Scientist: The target is aspartate kinase, or possibly one domain of it: MAGERDLRKLLGSMRPHLDPGRFVYAVVDGGVPEGVRPVVTVAEEEGLTLVVRQEDADAAGLEYSYVAGRITLRVHSALEAVGLTAAVAQALAEAGLSCNVVAGFHHDHLFVPYERAAEAVGLLERLAARYV

The starting design is an 88-residue minibinder: GPIERALTAAAQALLDDVPDDPDYYAFAMFFETKKGVPVQVSMVFEVKDIPDVKDDDDAEELGRDIAEQFEDVGLDAKEIVVERKKAN

The predicted pose of the binder on its target:
Amino acid sequence: MAGERDLRKLLGSMRPHLDPGRFVYAVVDGGVPEGVRPVVTVAEEEGLTLVVRQEDADAAGLEYSYVAGRITLRVHSALEAVGLTAAVAQALAEAGLSCNVVAGFHHDHLFVPYERAAEAVGLLERLAARYV
Amino acid sequence: GPIERALTAAAQALLDDVPDDPDYYAFAMFFETKKGVPVQVSMVFEVKDIPDVKDDDDAEELGRDIAEQFEDVGLDAKEIVVERKKAN
């Protein structure tokens, strides 16, 4: 597609950062519990899924089984960066890392299994290094 | 439905980044690899940053074009949902 030079530049300039802390997925039956400030919510047939910091989930008594690390990419989440998001998601998935990608107004955020988050960052850093 | 869930997720994922007077399109997309590894992607674009999108039909076309970029790298599109959050 047009913009392959642009894609290579974006890949070379992305700066993956492992955000501190652990994020968990919890499901609740109603709305967001009082005193809980989720970073992501997903309304599903099974209930409302919340992505929250682990300590906040513990303080609120929420149950969870999946613990994620969050990786933030330093590249803007603009239309021209869609190809970057696709390449990153594919690279993680090739390593067997299912991920949730949230492309916000300023950055892409990736949620991956916490125990493999450092591995994921290393994979993305090596990917970026191949392009500059 | 799954559409409302995806749009809600995109909107809620950006609570700390939401502009004071939001005017954006949110895309929620579900993909799988050929081996069945799921990938979920939520993206938001301010309307000012996508001037070629003038209505919801254009936004749906943009969603399909975005999905093609994921398919070009081997992620099979399963569902694409788009919704607009208009300025007050």

How does it sit?

Colleague: None of these binders has been made or tested; structures and outcomes alike are computed. The binder's second strand pairs with a target strand, its Q40, S42 and V44 making backbone hydrogen bonds to target C99, V101 and A103. Its first helix lies against target L79, V82, A86 and Q90. This design is our reference, and each step's changes are kept only if they improve on the reference.

Scientist: Estimate whether P to F at position 38, with L to Y at 75, improves, impairs or maintains binding.

Colleague: It likely impairs binding severely. In the reference, these loop residues touch target S98 and Q90, respectively. The variant has no reliable placement, perhaps because proline shapes its loop or the aromatic rings lack room.

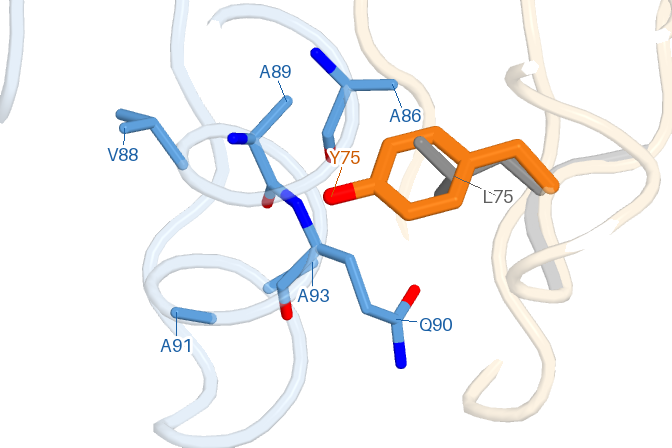
L to Y at 75, overlaid on the reference pose near target A89 and Q90, with the old side chain gray, the new orange and target residues blue. Dashes in these pictures mark polar contacts in a single prediction; the discussion ignores those that don't recur across predictions.

Scientist: Is binding diminished by V to L at position 39 and F to W at 45?

Colleague: Yes, predicted binding falls steeply. On the binder's second strand, V39 grazes target A89, A93 and C99, while F45 rests on target A78 and L79. Both replacements are larger, so crowding is plausible, though their contacts are uncertain.

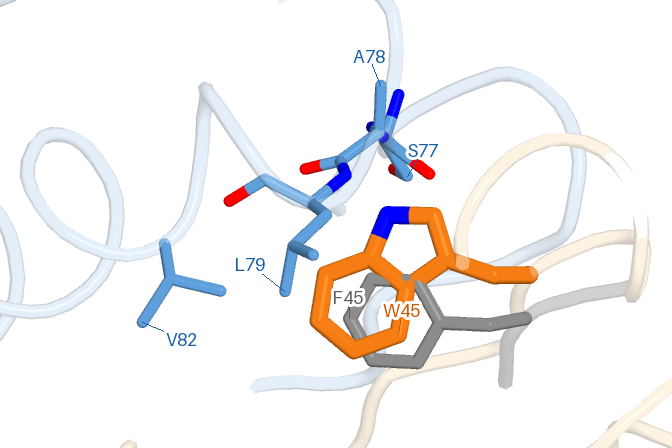
F to W at 45, overlaid on the reference pose beside target A78 and L79.

Scientist: Does binding survive I to Y at position 66 and F to W at 70 intact?

Colleague: No, it is predicted to weaken greatly. The original helix residues cover target V82, T85 and A86. No dependable pose emerges; bulkier rings may hold the two helices apart.

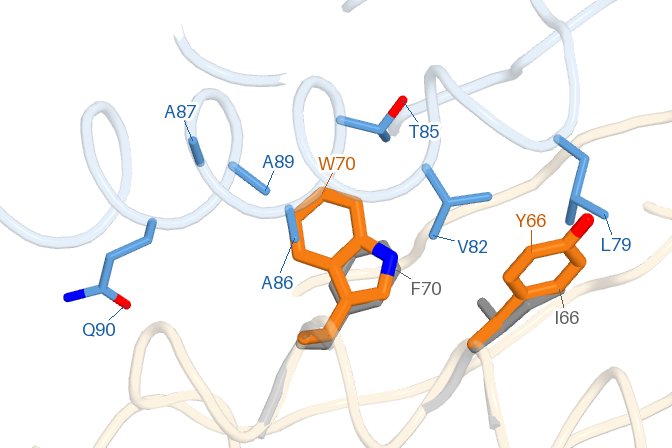
I to Y at 66 and F to W at 70, overlaid on the reference pose near target V82, T85 and A86.

Scientist: Could you tell me how binding shifts, if at all, with V to N at position 37 and D to L at 72?

Colleague: It shifts far downward in the prediction, leaving the placement unclear. Binder V37, on the second strand, touches target A93 and S98, whereas binder D72, on the helix, has no consistent partner. A polar amide may suit that contact less than valine does.

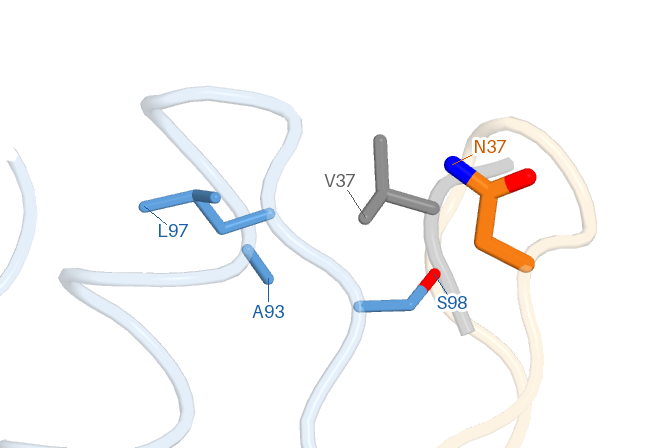
V to N at 37, beside target A93 and S98.

Scientist: Estimate the effect of F to H at position 45 with D to E at 72.

Colleague: It likely impairs binding heavily. The new contacts are unresolved, but histidine is more polar than phenylalanine and may cover target A78 and L79 poorly. The longer acid at 72 could also contribute.

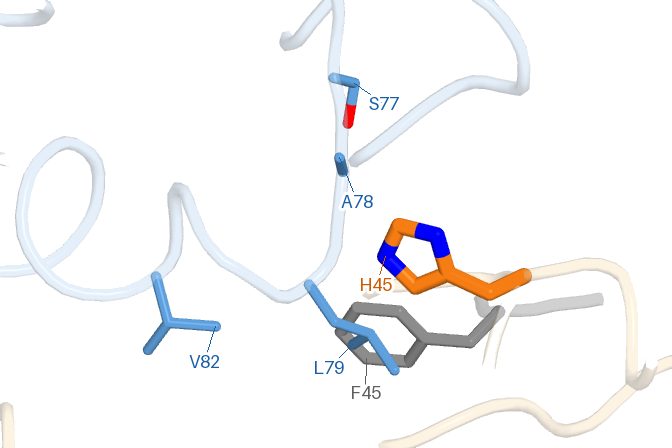
F to H at 45, near target A78 and L79.

Scientist: Is binding diminished with R to H at position 5 and V to M at 41?

Colleague: Yes, the computed loss is large. Binder R5, in a loop, brushes target E44, and binder V41 sits against target V101 in the paired strands. Methionine may be too long there, though no trustworthy pose shows it.

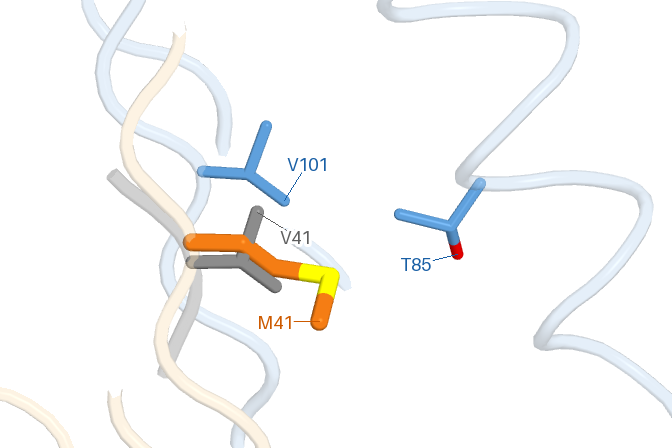
V to M at 41, with target T85 and V101.

Scientist: Does binding survive M to R at position 43 and V to A at 44?

Colleague: No, modelled binding weakens sharply, with no settled placement. Binder M43 nestles among target V82, T85 and A103, and binder V44 meets target F105. Burying a charge or shrinking a nonpolar contact could each be costly.

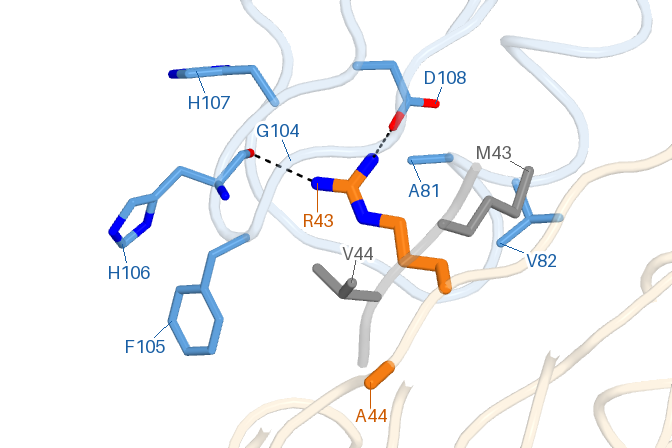
M to R at 43 and V to A at 44, near target V82 and F105.

Scientist: How does binding shift, if at all, with A to K at position 13 and S to D at 42?

Colleague: Predicted binding shifts steeply downward. Binder A13, in a loop, skims target V39 and V102, while binder S42 pairs with target V101 and A103. The variant's pose is uncertain, but charges this near the paired strands may lose favorable contact with water.

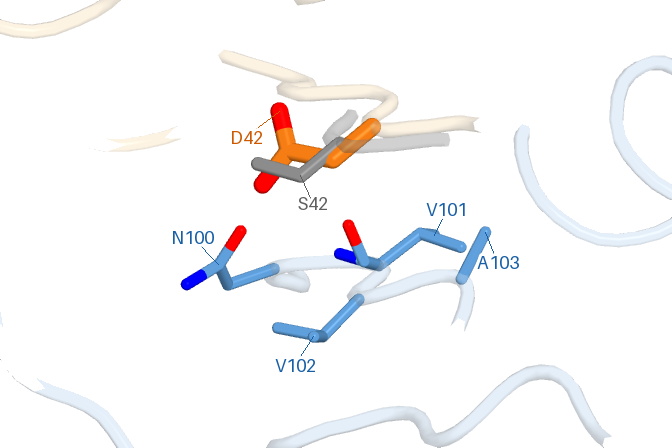
S to D at 42, beside target V101 and A103.

Scientist: What is your estimate for V to F at position 44 with F to E at 70?

Colleague: It likely impairs binding greatly. The original residues touch target F105 and target T85 and A86, respectively. Without a credible pose, either added bulk on the strand or a charge between the helices could explain it.

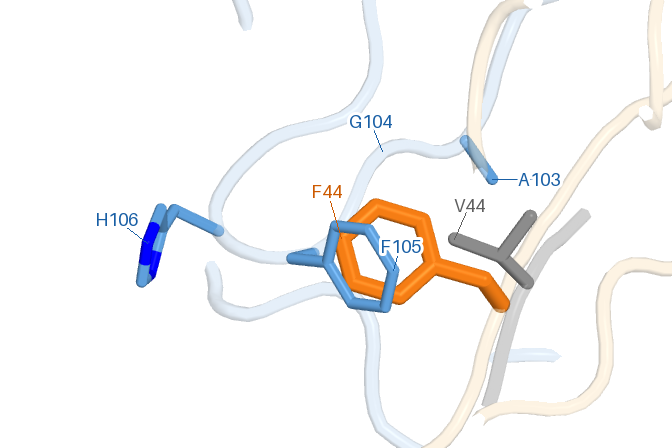
V to F at 44, overlaid on the reference pose near target G104 and F105.

Scientist: Is binding diminished by Q to F at position 12 and L to A at 75?

Colleague: Yes, it is expected to be much weaker. Both are loop positions: Q12 lightly touches target T41, and L75 leans on target Q90. Alanine may leave a gap, or phenylalanine may fit poorly; neither can be placed reliably.

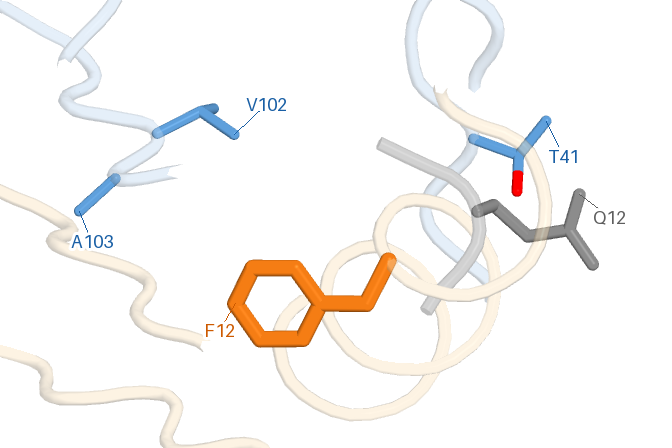
Q to F at 12, overlaid on the reference pose near target T41 and V102.

Scientist: Does binding stay intact with L to F at position 14 and Q to R at 40?

Colleague: No, it weakens drastically in the model, and the pose is unresolved. Binder L14, in a loop, makes no lasting contact. Binder Q40 lies against target N100, where a longer, charged arginine might disturb the strand pairing.

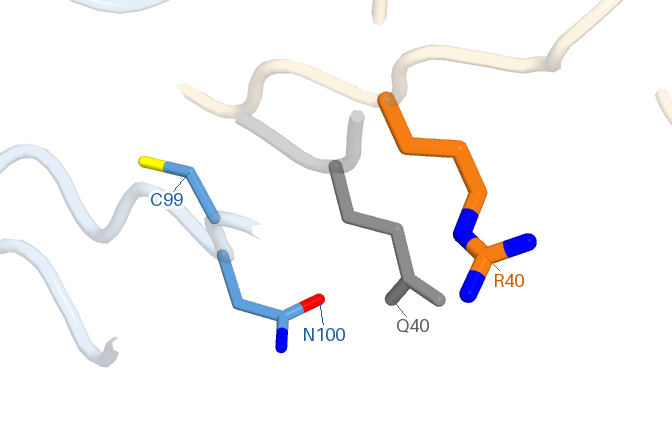
Q to R at 40, with target C99 and N100.

Scientist: Can you tell me how binding responds to Q to M at position 69 and F to M at 70?

Colleague: Computed binding shifts far downward, without a convincing pose. On the binder's helix, Q69 hydrogen-bonds to the backbone of target G83, and F70 covers target T85 and A86. Methionines supply neither the amide nor the ring, and either loss may matter.

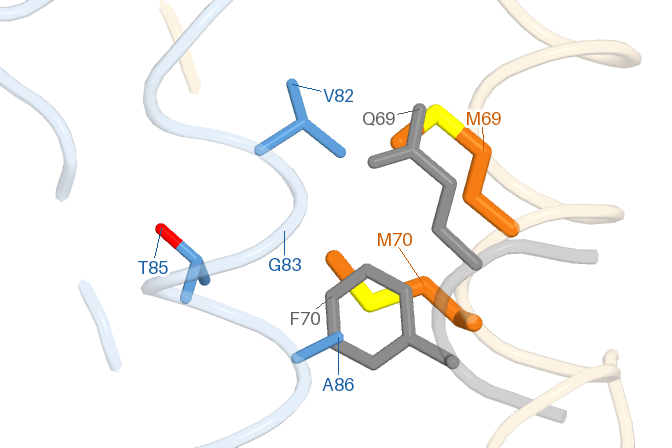
Q to M at 69 and F to M at 70, near target G83, T85 and A86.

Scientist: Estimate what V to T at position 37 and M to L at 43 do.

Colleague: They likely impair binding severely. Threonine would bring a hydroxyl toward target A93, and branched leucine may not fit among target V82, T85 and A103 as methionine does. With the placement uncertain, these remain inferences.

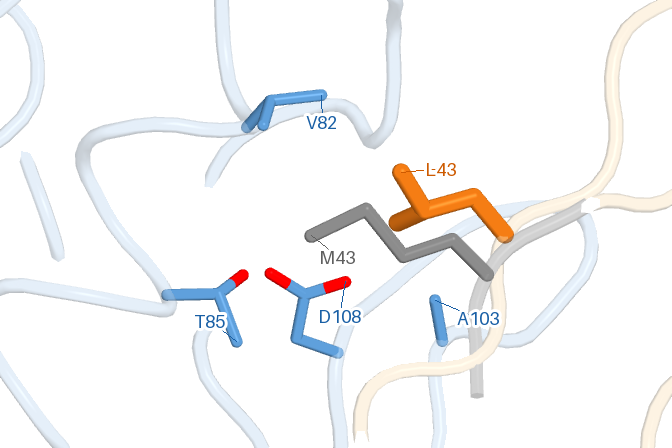
M to L at 43, among target V82, T85 and A103.

Scientist: Is binding diminished by Y to F at position 24 and E to R at 68?

Colleague: No, it is predicted to be enhanced. On the binder's first strand, either ring at 24 meets target F105, and neither helix residue at 68 holds a target contact. Binder E46 loses touch with target F105, so the contacts don't explain the gain. Both changes enter the reference.

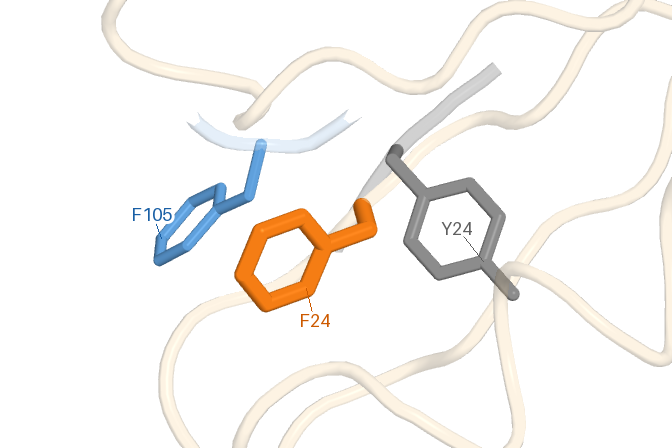
Y to F at 24, beside target F105.

Scientist: Does binding survive T to N at position 33 and V to F at 44 intact?

Colleague: Yes, and predicted binding improves. On the first strand, N33 keeps threonine's contact with target A93 and adds a hydrogen bond to its backbone. Binder V44 touches target G104 in the current reference; F44 reaches target F105, plausibly a favorable meeting of rings, and retains the backbone bond to target A103.

The pose also moves. Binder P2 meets target Y66, binder R5 forms a salt bridge with target E46, and binder E46 regains target F105, while binder I66 leaves target L79. Both changes are kept, and neither earns sole credit. F44 can evidently fit, which casts suspicion on E70 in the earlier pairing, although the background differs.

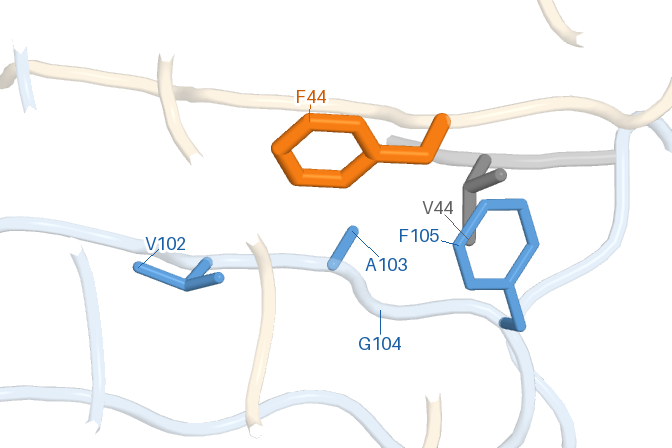
V to F at 44, with target A103, G104 and F105.

Scientist: How does binding shift, if at all, with Q to N at position 40 and V to L at 73?

Colleague: It doesn't shift appreciably in the prediction. Binder N40 preserves the strand pairing and adds a hydrogen bond to target N100. On the helix, L73 reaches target A87 as well as A86 and Q90. Binder A10 gains target T41, but the salt bridge from binder R5 to target E46 goes, perhaps offsetting the gains. The reference stands.

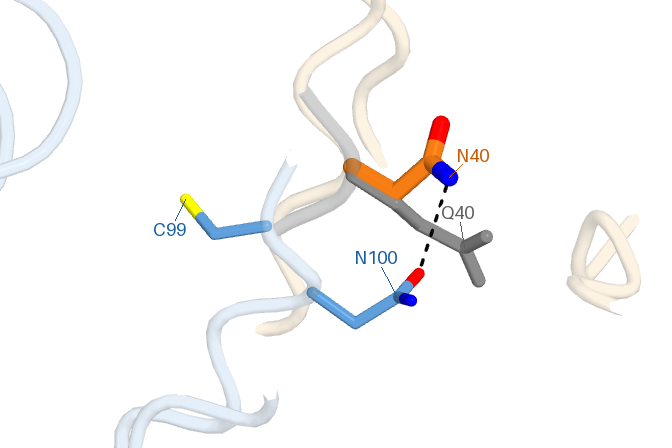
Q to N at 40, beside target C99 and N100.

Scientist: Which design is best overall?

Colleague: The one carrying F24, N33, F44 and R68, predicted to bind far better than the start: GPIERALTAAAQALLDDVPDDPDFYAFAMFFENKKGVPVQVSMFFEVKDIPDVKDDDDAEELGRDIARQFEDVGLDAKEIVVERKKAN

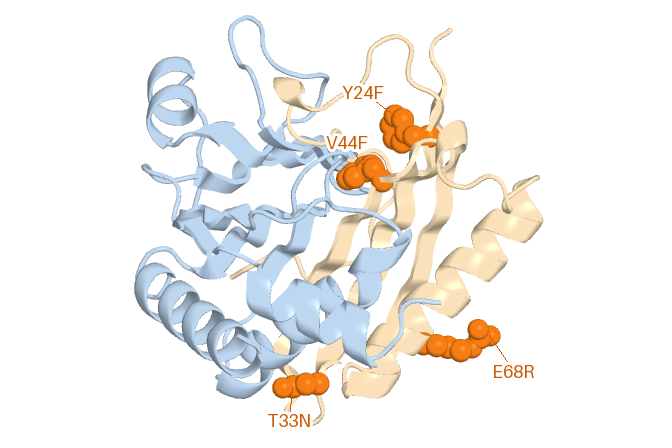
The final complex, with the target pale blue, the binder pale orange and side chains that differ from the start as orange spheres.

Scientist: What does this target want from a binder?

Colleague: The predictions favor a strand whose positions 40, 42 and 44 pair with target C99, V101 and A103, flanked by closely fitting nonpolar side chains. Binder V41 covers target V101, while binder M43, F45, I66 and F70 cover the target's stretch from A78 to A86. They also favor rings at 24 and 44 around target F105, and amides at 33 and 69 that reach the target's backbone. Either glutamine or asparagine appears acceptable at 40.

Because the changes come in pairs, individual warnings are tentative. Still, the predictions argue against charges at binder positions 40, 42, 43 and 70, polar residues at 37, larger rings at 45, 66 and 70, and replacing leucine at 75 with something much larger or smaller.